Biochemist: Which surface does this minibinder cover on its target, a bacterial DUF3368 domain-containing protein?

Target: MRVICNTSPLILLAKIRRLDLLDQLYYKVSIPSSVLKEVEAKPGKETELIQSLLQRQKFQLRQATKRTLEELPPGLGAGEREAIALALETRANLVALDDQQGRHIARERGLSVTGTIGILIEARQKGMIPSVRCELDRLIEVGMWVHEVFYHRILQEFGE

Starting binder: DELYERLAKDFRFASPEARRDFRRMYRALKRELKKKGLSPEEIDRKLEEFGEISAEGASVFKSPKARIEMYRAMFDHLAQ

Predicted starting complex, target first:
């Protein structure tokens, strides 16, 4: 499975120290150039962790063509726009996005969409993490908003 | 219904059954909120929340049972 990863999933997985899940779940991970710029605009420990991923063969920095970028509607952040454009150009068909507008546009274009929570759920289903509750709680601690009903439905699904 | 059509677009990846079930629950929730006397703005806000979170649940929960349980949980949350 090939995935194009936007800023929010990279930062959040870095903050909870689970960037390893991208390596375990996916054959290849593409990071748009604009996403790396967004990450680097707020330097921190997450920035260094994400930059070190790019030294691994599975993780590739990519740039979308101007043509595909221009075909997408206005109002998307630069990272989201390029992530969607790259997914369209590479036939990868999976894009990791957390924002609703970006997820909506990607789905309209026929792309499969995941996100930080979807990555955790897939990891739990594959036995790569012992508890989805623990990881969700860490995400909330680092500032991710998770709808109360959605949180409880996820835990119920896994008997946690 | 402009709001419904906008929200339903997020279910294009879902089965016809999932879309039908979403439509039924959306309409039932709208009726219930009207009965409670909420303003049109409050009703729209709650319906947007229903659609947004239900679409997220439909994307991660593959079984029809898990999807319906997600819709019902959101309905109960918003209709209280």
């Amino acid at each position: 499975m090939r995935v194009i990863c936007n800023t929010s999933p990279l930062i959040l997985l870095a903050k909870i120290r689970r960037l390893d899940l991208l390596d375990q779940l996916y054959y290849k991970v593409s990071i748009p150039s604009s996403v790396l710029k967004e990450v680097e605009a707020k330097p921190g420990k997450e920035t260094e962790l994400i930059q070190s991923l790019l030294q691994r063969q599975k993780f590739q920095l990519r740039q979308a063509t101007k043509r595909t970028l221009e075909e997408l509607p206005p109002g998307l952040g630069a990272g989201e726009r390029e992530a969607i454009a790259l997914a369209l150009e590479t036939r990868a068909n999976l894009v990791a996005l957390d924002d609703q507008q970006g997820r909506h546009i990607a789905r309209e274009r026929g792309l499969s969409v995941t996100g930080t929570i979807g990555i955790l759920i897939e990891a739990r289903q594959k036995g790569m993490i012992p508890s989805v509750r623990c990881e969700l709680d860490r995400l909330i601690e680092v500032g991710m908003w998770v709808h109360e009903v959605f949180y409880h439905r996820i835990l119920q699904e896994f008997g946690e | 219904d402009e709001l419904y059509e906008r929200l339903a677009k997020d279910f294009r990846f879902a089965s016809p059954e999932a879309r039908r079930d979403f439509r039924r629950m959306y309409r039932a929730l709208k009726r219930e909120l009207k009965k409670k006397g909420l303003s049109p703005e409050e009703i729209d806000r709650k319906l947007e929340e229903f659609g947004e979170i239900s679409a997220e649940g439909a994307s991660v929960f593959k079984s029809p049972k898990a999807r319906i349980e997600m819709y019902r949980a959101m309905f109960d949350h918003l209709a209280q």

Structural biologist: A mostly helical patch, running from charged R103 and R107 across hydrophobic I121, V149 and F150 to R153. Residues numbered 100 and above are the target's; lower numbers are the binder's. Structures and binding changes alike are computed, not measured.

Biochemist: M70, in helix 4, rests against F150 and R153. What's the likely effect of M70Y?

Structural biologist: A large predicted loss. Tyrosine also reaches V149, but its rigid ring may fit poorly here.

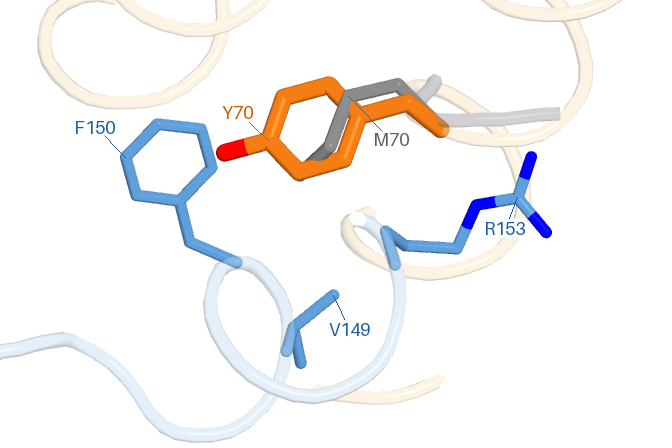
M70Y beside V149, F150 and R153, with the old side chain gray, the new orange and target residues blue. Only one of the repeated predictions is pictured each time, with dashes for its possible hydrogen bonds; some don't hold up in repeat predictions, and the text doesn't count them.

Biochemist: S59, in helix 3, grazes R103 and R107. Where does S59E stand against the baseline?

Structural biologist: Ahead in predicted binding, so it becomes the baseline. Glutamate forms salt bridges with both arginines, probably outweighing the one E56 loses to R103.

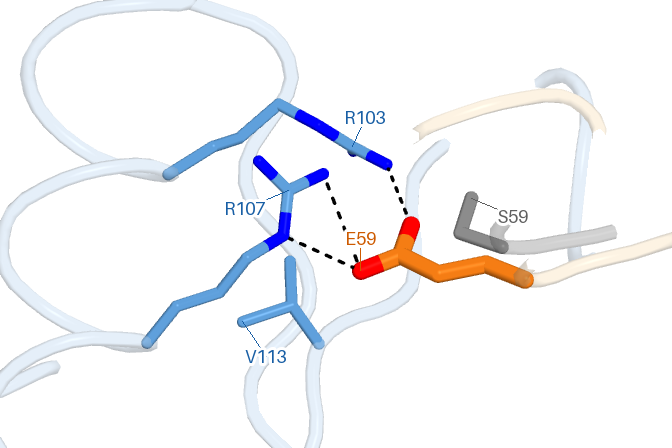
S59E with R103, R107 and V113.

Biochemist: E56 touches R103 and F150, A73 touches R153, and H77 meets E148 and V149. Does E56Q+A73L+H77M bind more or less avidly?

Structural biologist: Far less, the model suggests. Packing largely persists, but M77 loses histidine's hydrogen bond to E148, and Q56 removes a negative charge beside R103. Either could matter.

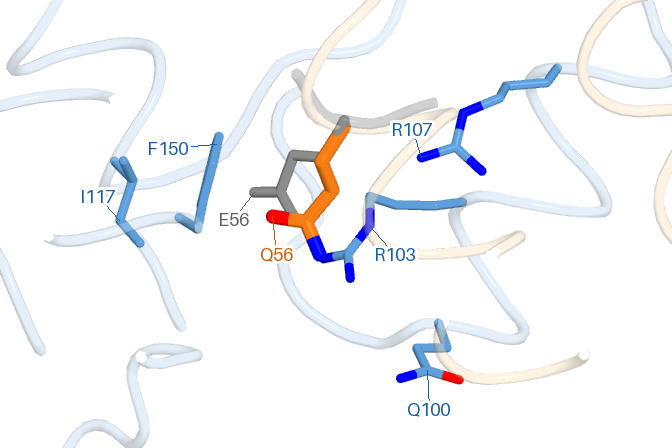
E56Q with R103, R107 and F150.

Biochemist: Loop residue R12 hydrogen-bonds to the backbone of R107 and E108, A73 meets R153, and M74 lies against H147 and V149. True or false: R12K+A73R+M74G would outperform the baseline.

Structural biologist: False; it is predicted to fall far short. R73 gains a hydrogen bond to Q156, but K12 disengages and G74 scarcely reaches V149. Glycine may also destabilize helix 4.

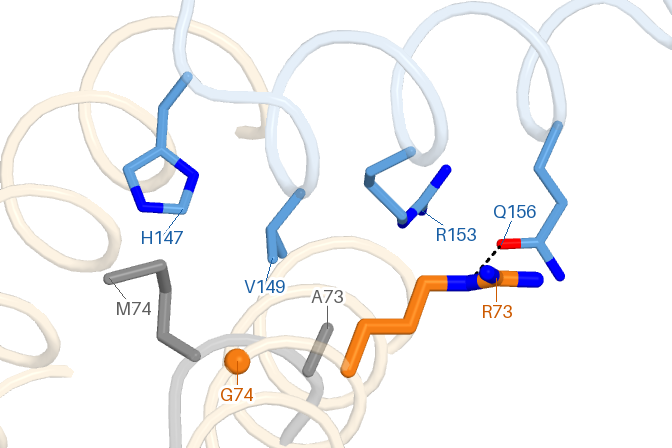
A73R+M74G with H147, V149, R153 and Q156.

Biochemist: I53, in helix 3, contacts H147 and F150. Is binding diminished by I53V?

Structural biologist: No, it is predicted to be about the same, so the baseline stands. Valine keeps only H147, suggesting the extra methyl contributes little.

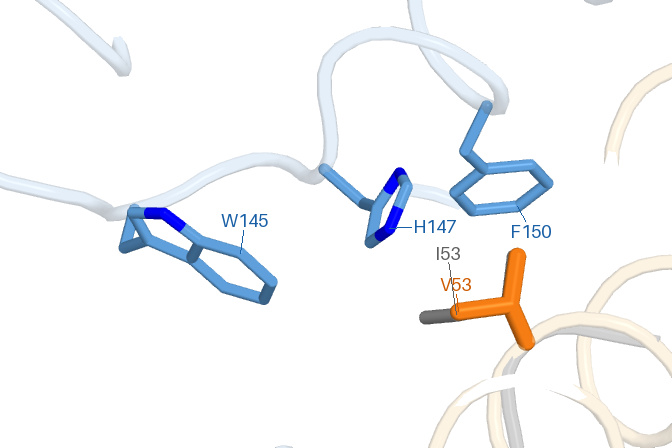
I53V with W145, H147 and F150.

Biochemist: D10, in helix 1, bonds with H104 and R107, E49 hydrogen-bonds to H147, and E56 touches R103 and F150. What should D10E+E49R+E56Q do?

Structural biologist: Likely weaken binding greatly. E10 keeps both bonds, but R49 loses the hydrogen bond and Q56 leaves R103. Removing two acids may suit this arginine-rich face poorly.

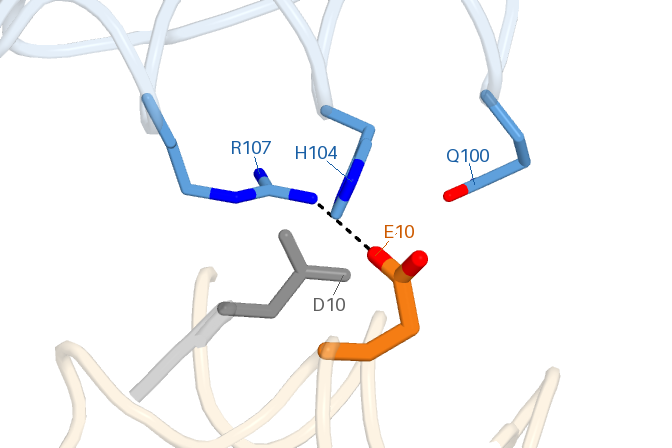
D10E with Q100, H104 and R107.

Biochemist: R12 holds the target's backbone, I53 meets H147 and F150, and M70 meets F150 and R153. Where does R12Q+I53V+M70L stand?

Structural biologist: Ahead, by prediction, and all three edits carry forward. Q12 keeps the backbone bond to E108, V53 and L70 retain their partners, and E56 regains its salt bridge. Since I53V alone was neutral, the other edits may matter more.

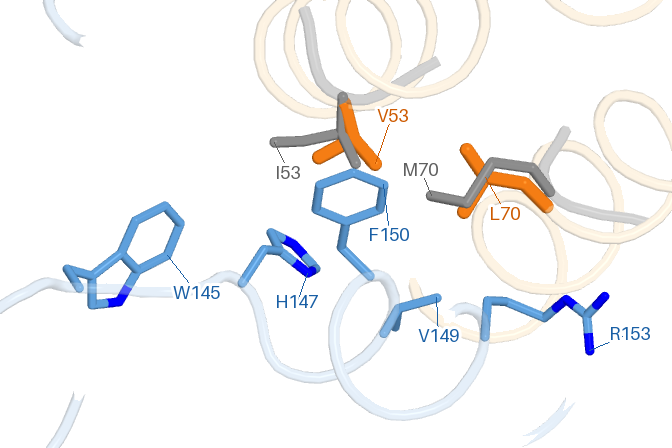
M70L+I53V with H147, F150 and R153.

Biochemist: Q12 bonds to E108's backbone, neighboring F13 touches G110, and H77 touches V149. More or less avid with Q12N+F13Y+H77I?

Structural biologist: Much less, the model says. I77 keeps V149, but both loop residues lose steady contact. Asparagine may be too short to reach the backbone.

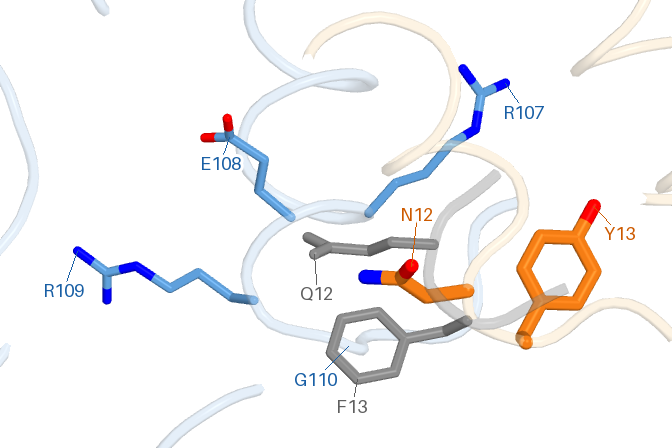
F13Y+Q12N with R107, E108 and G110.

Biochemist: D10 holds H104 and R107, E49 holds H147, and A66, in helix 4, brushes R153 and E157. True or false: D10E+E49R+A66Q would beat the baseline.

Structural biologist: False, with a large predicted loss. Q66 hydrogen-bonds to E157, but E10 and R49 lose their predecessors' bonds, and the loop at 12 and 13 lets go. Those losses plausibly dominate.

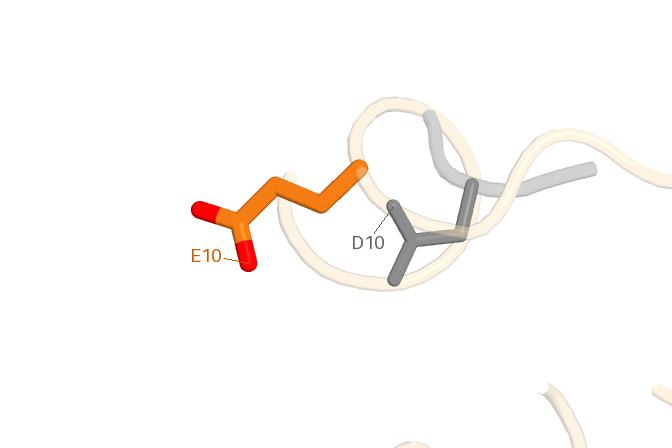
D10E, with the old binder laid onto the new pose and no target residue close enough to draw.

Biochemist: E49 bonds to H147, E69 pairs with R153 near the like-charged E157, and L70 meets F150 and R153. Does E49Q+E69M+L70A diminish binding?

Structural biologist: Yes, sharply, in the prediction. Q49 disengages, M69 cannot form the salt bridge, and A70 loses F150. Any relief of repulsion from E157 apparently fails to compensate.

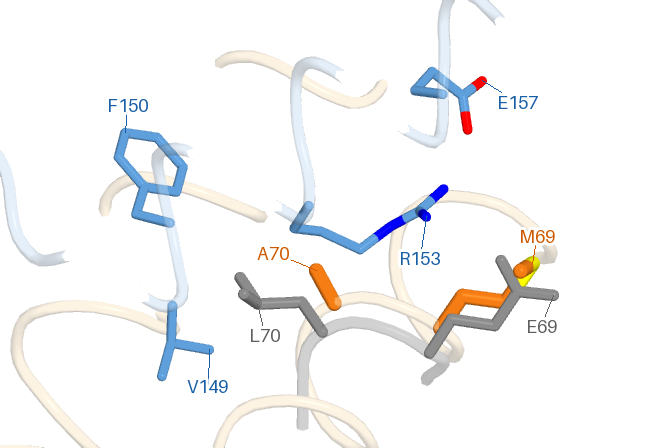
L70A+E69M with F150, R153 and E157.

Biochemist: D10 holds H104 and R107, E52 touches Q100, and E56 pairs with R103 while touching F150. What's the likely effect of D10E+E52L+E56V?

Structural biologist: A predicted loss. E10 keeps its bonds and L52 still meets Q100, but V56 retains only F150. The missing salt bridge is a reasonable suspect, though not isolated.

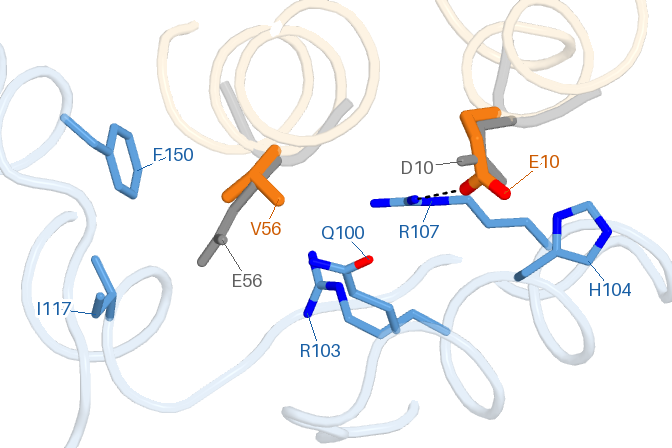
D10E+E56V with R103, H104, R107 and F150.

Biochemist: M74 lies against H147 and V149. Where does M74L stand?

Structural biologist: Level in predicted binding, so methionine stays. Leucine keeps only V149, which may be the contact that matters.

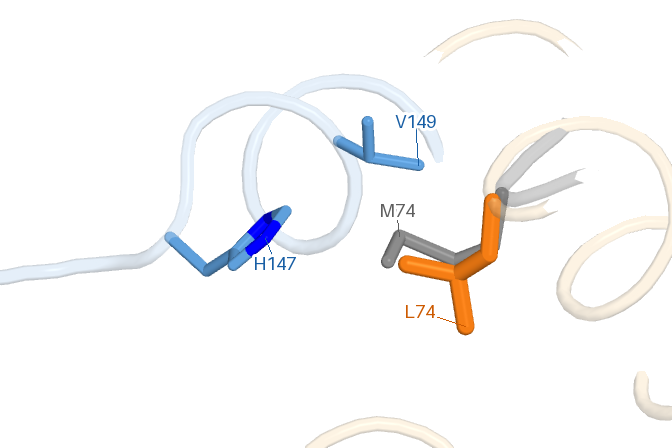
M74L with H147 and V149.

Biochemist: F13 touches G110, while A14 and helix 2's K34 have no lasting target contact. Does F13K+A14Q+K34E bind more or less avidly?

Structural biologist: More, by prediction, making it the baseline. K13 hydrogen-bonds to G110's backbone and extends along L111 and S112, while Q12 adds a bond to R107's backbone. Q14 and E34 make no steady contact, so lysine is the likeliest contributor, though all three changed together.

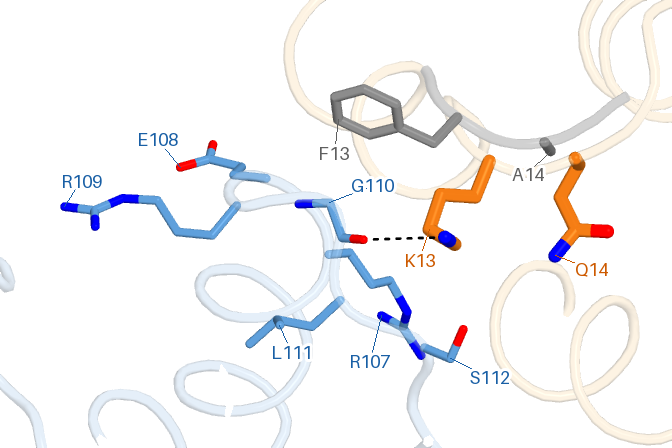
F13K+A14Q with G110, L111 and S112.

Biochemist: K13 follows that target loop, E59 bridges R103 and R107, and A66 brushes R153 and E157. True or false: K13F+E59S+A66S would outperform the baseline.

Structural biologist: False; predicted binding drops steeply. S66 gains a hydrogen bond to E157, but F13 touches only G110 and S59 forfeits both salt bridges, probably undoing earlier gains.

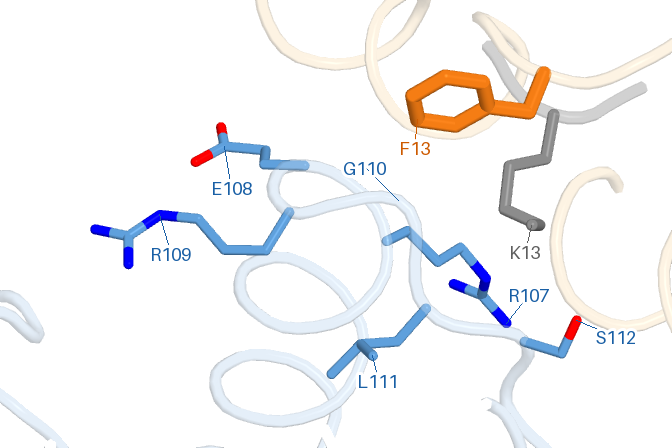
K13F with G110, L111 and S112.

Biochemist: V60, in helix 3, sits against I121 and F150. Is binding diminished by V60L?

Structural biologist: Yes, according to the model. Leucine adds G118, but E59 loses contact with V113. The larger side chain may push the helix out of position.

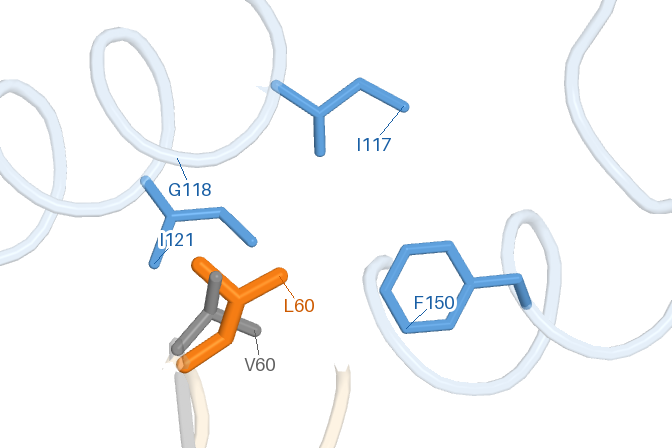
V60L with G118, I121 and F150.

Biochemist: D10 bonds with H104 and R107, K13 spans G110 to S112, and V53 meets H147 and F150. What should D10W+K13Y+V53I do?

Structural biologist: Likely make no real difference, leaving the baseline in place. W10 lies across H104, R107 and E108 and hydrogen-bonds to E108, Y13 keeps only G110, and I53 has valine's partners. Tryptophan's new contacts may offset the lost salt bridge and loop bonds.

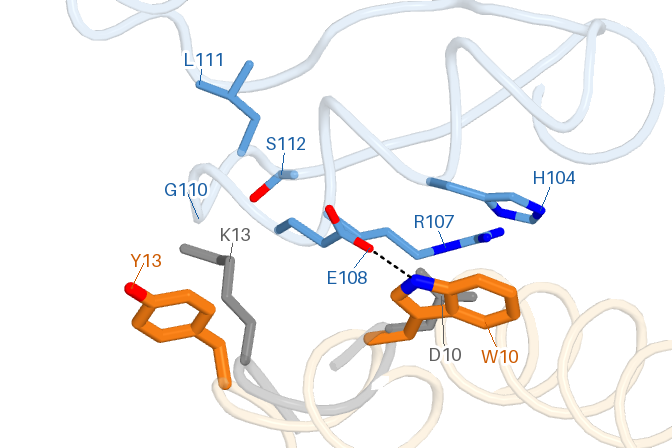
D10W+K13Y with H104, R107, E108 and G110.

Biochemist: Which design is best overall?

Structural biologist: The one carrying R12Q+F13K+A14Q+K34E+I53V+S59E+M70L. Its modelled interface is confident, and it is predicted to bind far better than the start.

Final binder: DELYERLAKDFQKQSPEARRDFRRMYRALKRELEKKGLSPEEIDRKLEEFGEVSAEGAEVFKSPKARIELYRAMFDHLAQ

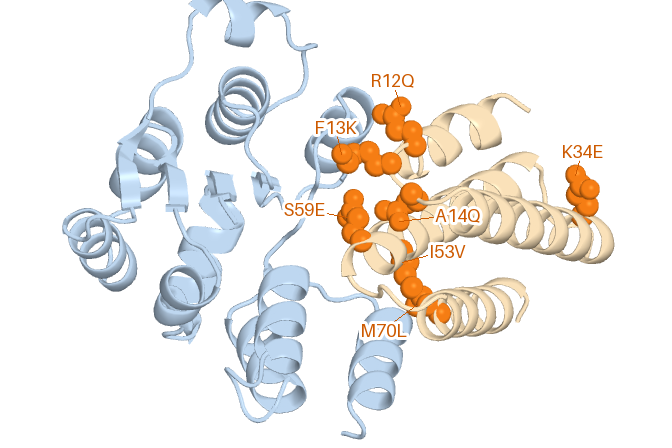
The final complex, with the target pale blue, the binder pale orange and side chains changed from the start as orange spheres.

Biochemist: So what does this target want?

Structural biologist: The predictions favor acids facing its arginines, most clearly E59 between R103 and R107. D10, E56 and E69 add salt bridges, and E49 bonds to H147, though these were only changed alongside other positions. Q12 and K13 appear to supply suitable hydrogen-bond donors for the backbone from R107 to G110.

Around F150, the predictions favor modestly sized hydrophobic side chains: valine or isoleucine at 53, valine at 60 and leucine at 70, with methionine or leucine at 74 against V149. F61, never varied, also covers F150. They argue against extra bulk at 60 or an aromatic ring at 70 and, less certainly, against stripping the side chain at 70 or 74 or removing the acids at 49 and 56.